# Side-chain changes in a minibinder against CheW

The surface this binder covered was a patch of largely hydrophobic strands, bordered by a helix and by loops bearing acidic residues. It belonged to CheW, the bacterial chemotaxis protein that couples receptors to the kinase CheA.

Target sequence: MSEERKLCTFYVDKYFFGIDVSRIQEVIRYQEMTTVPLADERISGLINLRGQIVTAINMRTRLEFSPLSEHEKPTNVIVRVEDGAVSFLVDDIGDVIDISVEHFEPLPENLKGELRAVLKEVCKLEDELLLILDIDKVISLGQLEQNVI

Starting minibinder, 92 residues: HKTVKEWLVEGQKSVIDLSFEKGLTSENLWAARFFMKSFANRAKKEKVKRKEFEKDIKKLKKLIRKKAKKYGASPKNTKDFIQIFEDFLKAV

All structures and binding effects here were computed, and confirming them would take experiments. The binder's second helix made most of the contacts, with the first helix alongside. Each mutant was built on and compared with the working design, meaning the best one so far.

## Ala31Leu + Lys44Arg

The predicted effect of Ala31Leu + Lys44Arg on affinity was severely detrimental. Binder Ala31, in the second helix, had rested against CheW Ile53, while binder Lys44 had no lasting contact. The mutant could not be placed reliably on the target. Leucine may have been too large for the space, although that change was not tested alone.

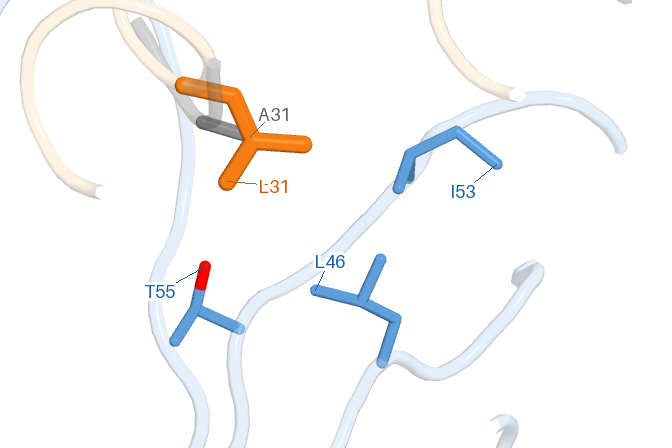
Ala31Leu near CheW Leu46, Ile53 and Thr55, with the old side chain gray, the new one orange and target residues blue. Here and below, any dashes link polar atoms that lie close in one sampled model; the text goes by what most predictions agree on, which may be fewer bonds.

## Phe34Thr + Lys37Tyr + Phe39Trp

Phe34Thr + Lys37Tyr + Phe39Trp left predicted affinity far lower. In the binder's second helix, Phe34 had covered CheW Ile43, Thr55, Ile57, Ile139 and Leu141, and Phe39 had met CheW Val36 and Leu38. Binder Lys37 had no regular partner. No dependable complex emerged, perhaps because threonine left a hydrophobic patch uncovered or tryptophan crowded its neighbors.

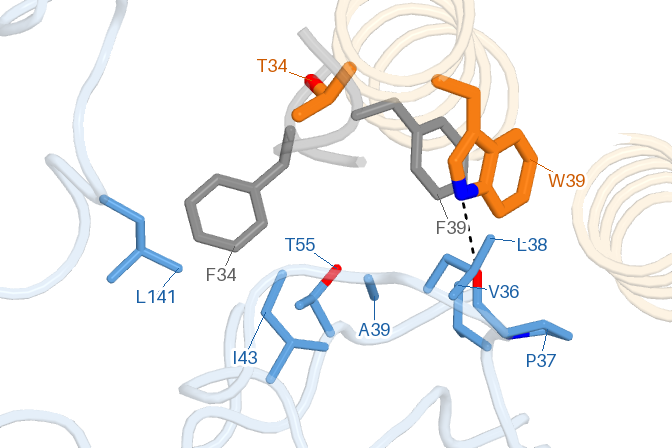
Phe39Trp and Phe34Thr with CheW Val36, Leu38, Ile43, Thr55 and Leu141.

## Trp30Ser + Gly72Lys

With Trp30Ser + Gly72Lys, the design was expected to bind worse. Binder Trp30 had lain against CheW Val81, Gly84, Val86 and Ile139, whereas Gly72 sat in a binder loop without steady target contact. The new binding position was uncertain, but serine probably could not replace the broad indole ring.

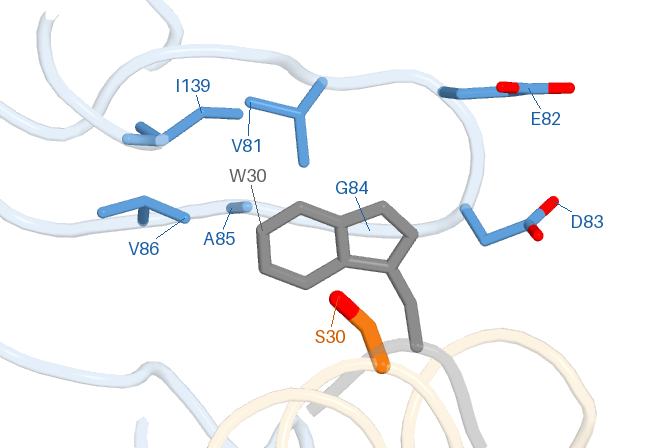
Trp30Ser with CheW Val81, Gly84, Val86 and Ile139.

## Glu27Trp + Asn28Asp

For Glu27Trp + Asn28Asp, the computed call was greatly weakened binding. Early in the second helix, Glu27 had touched CheW Asp83 and Gly84, and binder Asn28 had hydrogen-bonded to the backbone of CheW Gly51 and Ile53. The mutant had no trustworthy placement. Aspartate lacks asparagine's hydrogen-bond donor, which may have mattered, as may the bulk of tryptophan.

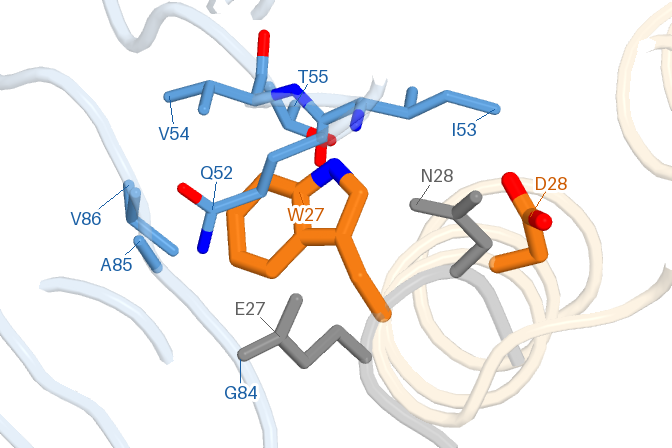
Glu27Trp and Asn28Asp laid onto the earlier design's pose, near CheW Gln52, Ile53, Gly84 and Val86.

## Gly11Phe + Ser38Asn + Lys44Met

Gly11Phe + Ser38Asn + Lys44Met had a detrimental effect on modelled affinity. Gly11, in the first helix, had grazed CheW Val36 and Pro37, and binder Ser38 had hydrogen-bonded to the backbone of CheW Asp40. Binder Lys44 had no stable contact to lose. A ring replacing glycine might have caused crowding, but without a reliable complex the cause stayed open.

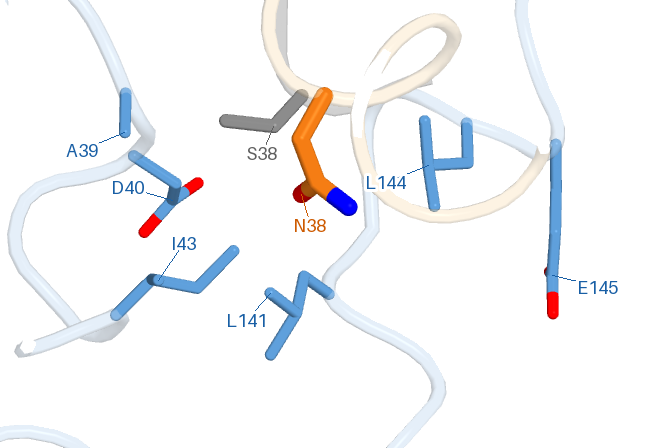
Ser38Asn with CheW Ala39, Asp40, Ile43 and Leu141.

## Phe34Leu + Lys37Arg

It seemed that Phe34Leu + Lys37Arg lowered predicted affinity. Arginine preserved the charge at a binder position with no persistent contact, while leucine removed the ring that had spanned CheW Ile43, Thr55 and Ile139. The new contacts were unresolved, but hydrophobic character alone may have been insufficient.

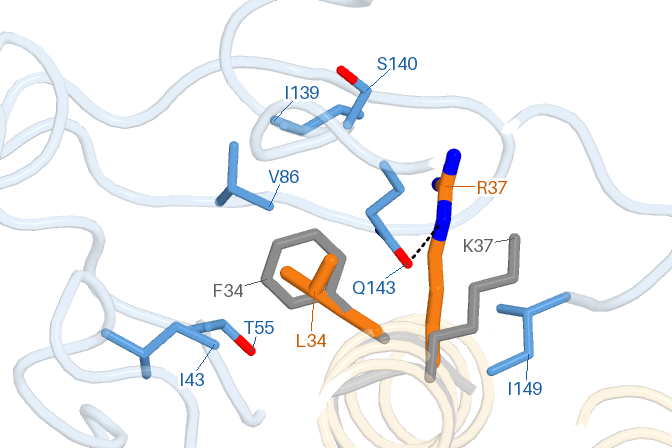
Phe34Leu and Lys37Arg with CheW Ile43, Thr55, Val86 and Ile139.

## Glu27Lys + Phe34Leu

Glu27Lys + Phe34Leu made for a worse predicted binder. Lysine near CheW Asp83 might have offered a favorable charge, yet no convincing arrangement appeared. Both mutants carrying Phe34Leu had now lost ground, pointing toward the missing ring without isolating it.

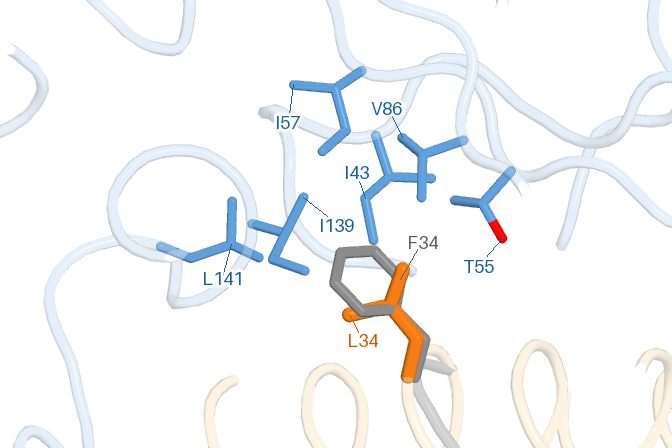
Phe34Leu with CheW Ile43, Thr55, Ile57, Ile139 and Leu141.

## Leu8Val + Ala31Val + Lys44Leu

Leu8Val + Ala31Val + Lys44Leu weakened computed binding relative to the working design. Leu8, in the first helix, had leaned on CheW Leu38, and binder Ala31 on CheW Ile53. The mutant's placement was unclear. Valine could have been too short at binder position 8 or, like leucine, too bulky at 31.

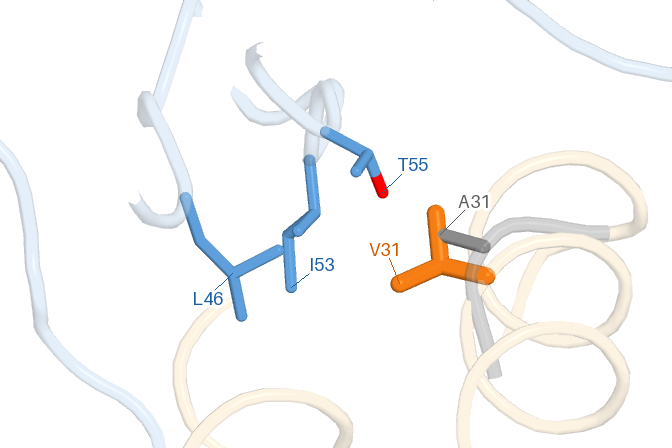
Ala31Val with CheW Leu46, Ile53 and Thr55.

## Leu8Val + Asn28Glu

The expected effect of Leu8Val + Asn28Glu on affinity was strongly detrimental. No dependable contacts could be assigned. Like aspartate, glutamate put a charge where the binder's amide had bonded to the backbone of CheW Gly51 and Ile53, a plausible liability, though the shorter valine may have contributed. The starting sequence remained the working design.

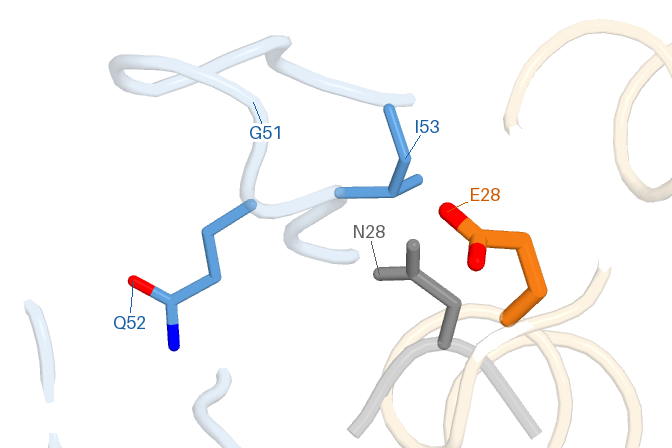
Asn28Glu with CheW Gly51, Gln52 and Ile53.

## Trp7Arg + Phe35Ile

Trp7Arg + Phe35Ile left predicted affinity far higher. In the first helix, Arg7 kept tryptophan's contact with CheW Leu38 but lost Pro37. In the second, Ile35 retained CheW Ile43 and Leu46 while giving up Val36, Ala39 and Thr55. Elsewhere, binder Trp30 gained contact with CheW Glu82 and Asp83, and binder Arg42 with CheW Leu38.

Both changed residues touched less of the target, so shedding aromatic bulk may have let the helices seat better. Neither change could be credited alone, and both entered the working design.

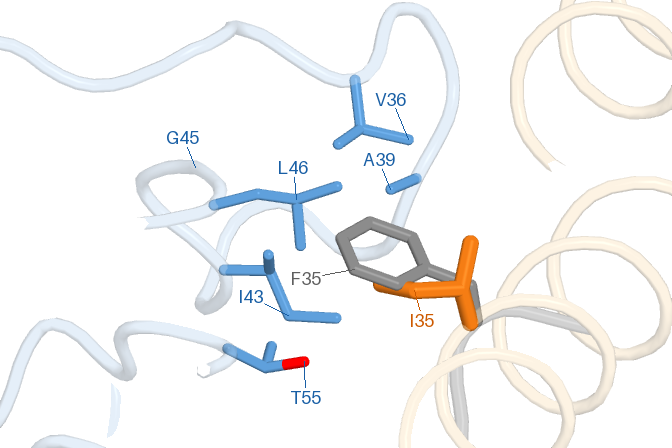
Phe35Ile with CheW Val36, Ala39, Ile43, Leu46 and Thr55.

## Leu8Met + Asn41Asp

With Leu8Met + Asn41Asp, the design was predicted to bind about as well as before. Binder Met8 still met CheW Leu38, and binder Asp41 brushed CheW Gly142, where asparagine had also brushed Leu141. Binder Arg42 gained a hydrogen bond to the CheW Ala39 backbone, but binder Ser38 lost its bond to CheW Asp40, and binder Trp30 its packing against CheW Glu82. These shifts may have cancelled out, and neither change was kept.

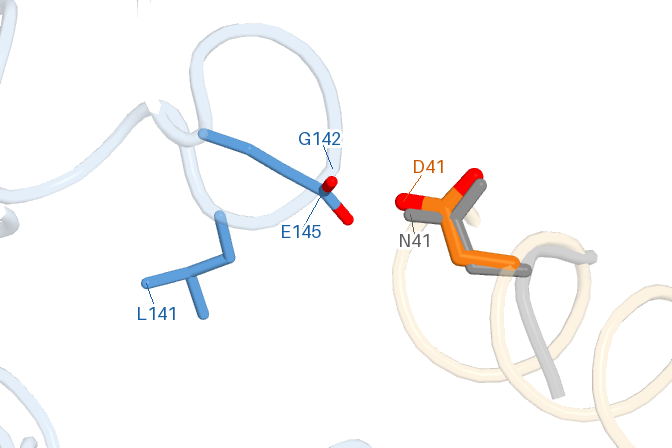
Asn41Asp with CheW Leu141, Gly142 and Glu145.

## Ser14Val + Ser19Asn + Lys22Asn

For Ser14Val + Ser19Asn + Lys22Asn, the computed call was improved binding. All three lay in the first helix. Lys22 had rested against CheW Asn48 and Ile53, whereas Asn22 hydrogen-bonded to CheW Asn48 and sat against Gly51 and Ile53. Binder Val14 newly skimmed CheW Thr34 through Pro37, and binder position 19 still only grazed CheW Ile53.

The new hydrogen bond may have helped outweigh the packing that binder Trp30 and Arg42 lost with CheW Glu82 and Leu38, respectively. All three changes were carried forward.

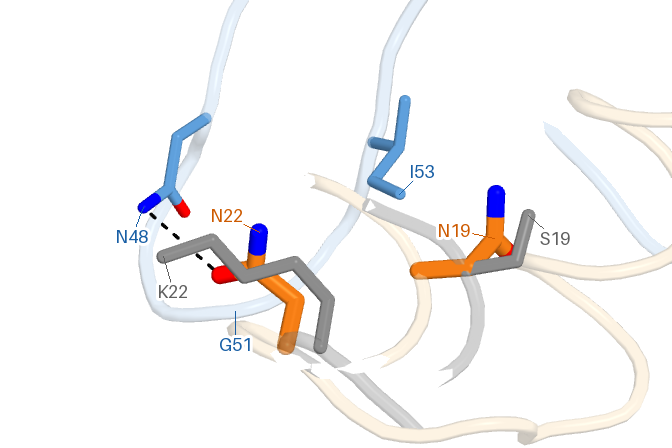
Lys22Asn and Ser19Asn with CheW Asn48, Gly51 and Ile53.

## Asn28Ser + Trp30Ser

Asn28Ser + Trp30Ser was highly detrimental to modelled affinity. Binder Ser28 still touched CheW Ile53 but lost the hydrogen bonds to the target backbone. Binder Ser30 kept only CheW Asp83, giving up Val81, Gly84, Val86, Ile139 and a hydrogen bond to Glu82. Serine was apparently too short at these sites. A new salt bridge from binder Arg33 to CheW Asp83 and contact between binder Phe34 and CheW Ile57 did not compensate, so the working design stood.

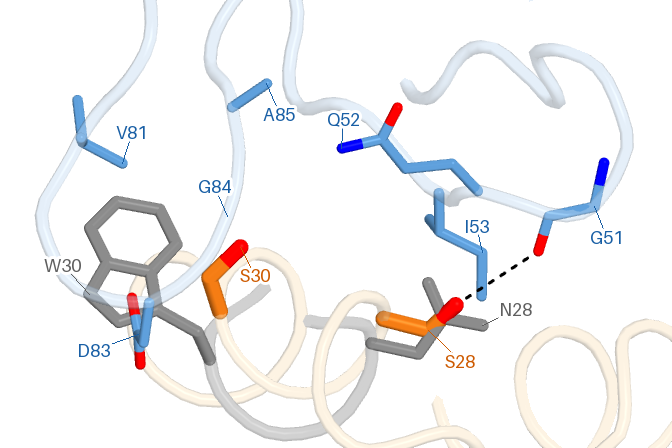
Trp30Ser and Asn28Ser with CheW Gly51, Ile53, Val81 and Asp83.

## Asn19Ser + Phe39Leu

Predicted affinity came out higher with Asn19Ser + Phe39Leu. Binder position 19 returned to serine, still in glancing contact with CheW Ile53. Binder Leu39 kept CheW Val36 and exchanged Leu38 for Ala39. Binder Ile35 now reached CheW Val36, while binder Arg42 regained CheW Leu38 and hydrogen-bonded to the Ala39 backbone. The smaller leucine may have let its neighbors approach, though it was not tested alone. Both changes joined the working design.

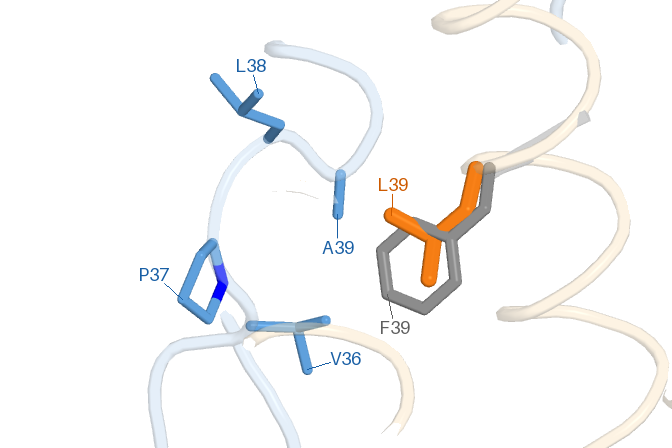
Phe39Leu with CheW Val36, Pro37, Leu38 and Ala39.

## Ser26Lys + Ser38Asn

Ser26Lys + Ser38Asn made no appreciable difference to expected binding. Binder Lys26 turned a faint contact with CheW Asp83 into a salt bridge. Binder Asn38 preserved the bond to the CheW Asp40 backbone and added packing against Asp40 and Ile43, and binder Arg42 bonded to the CheW Leu38 backbone. However, binder Phe34, Ile35 and Leu39 lost CheW Leu141, Val36 and Ala39, respectively. Lost hydrophobic contact seemingly offset the polar gains, and the changes were not kept.

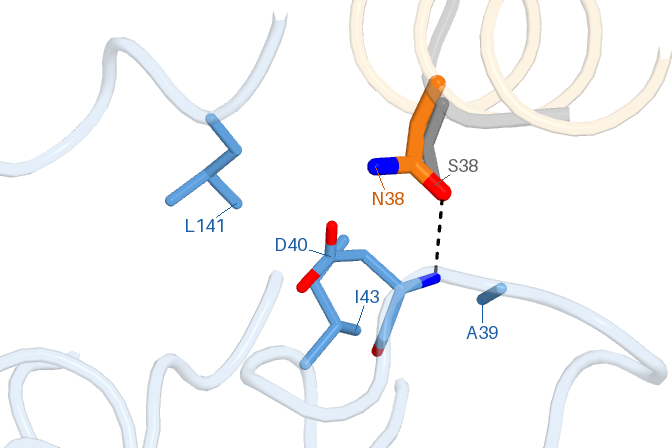
Ser38Asn with CheW Ala39, Asp40, Ile43 and Leu141.

## The best design and what CheW wanted

The best design carried Trp7Arg + Ser14Val + Lys22Asn + Phe35Ile + Phe39Leu. It was predicted to bind far better than the start, with a confidently modelled interface.

Final sequence: HKTVKERLVEGQKVVIDLSFENGLTSENLWAARFIMKSLANRAKKEKVKRKEFEKDIKKLKKLIRKKAKKYGASPKNTKDFIQIFEDFLKAV

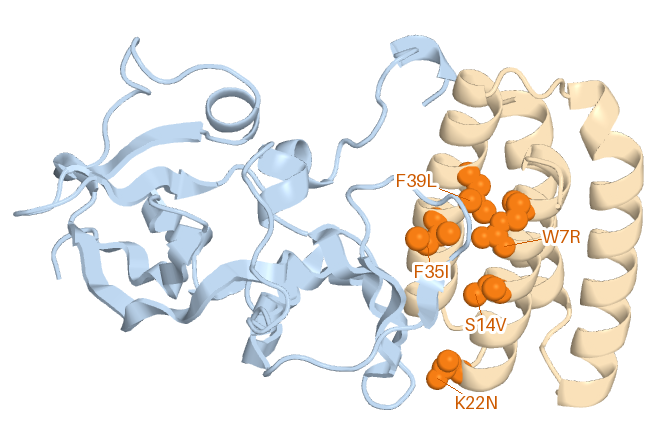
The final complex, with CheW pale blue, the binder pale orange and side chains differing from the start as orange spheres.

The predictions favored an interface carried by the binder's second helix. Large aromatics suited position 30 (tryptophan against CheW Val81, Val86 and Ile139) and position 34 (phenylalanine against CheW Thr55, Ile139 and Leu141). Aliphatic residues suited binder positions 35 and 39, near CheW Val36, and a small alanine suited position 31. Around this core, binder Asn28, Ser38, Asn41 and Arg42 hydrogen-bonded to the target backbone. From the first helix, Asn22 bonded to CheW Asn48, while binder Arg7 and Leu8 covered CheW Leu38.

The predictions disfavored mutants that shrank binder Trp30 or Phe34, enlarged Ala31, or replaced Asn28 with an acid or serine. Extra polar contacts brought no net gain when hydrophobic packing slipped. Because every mutant combined changes, these preferences remained inferences.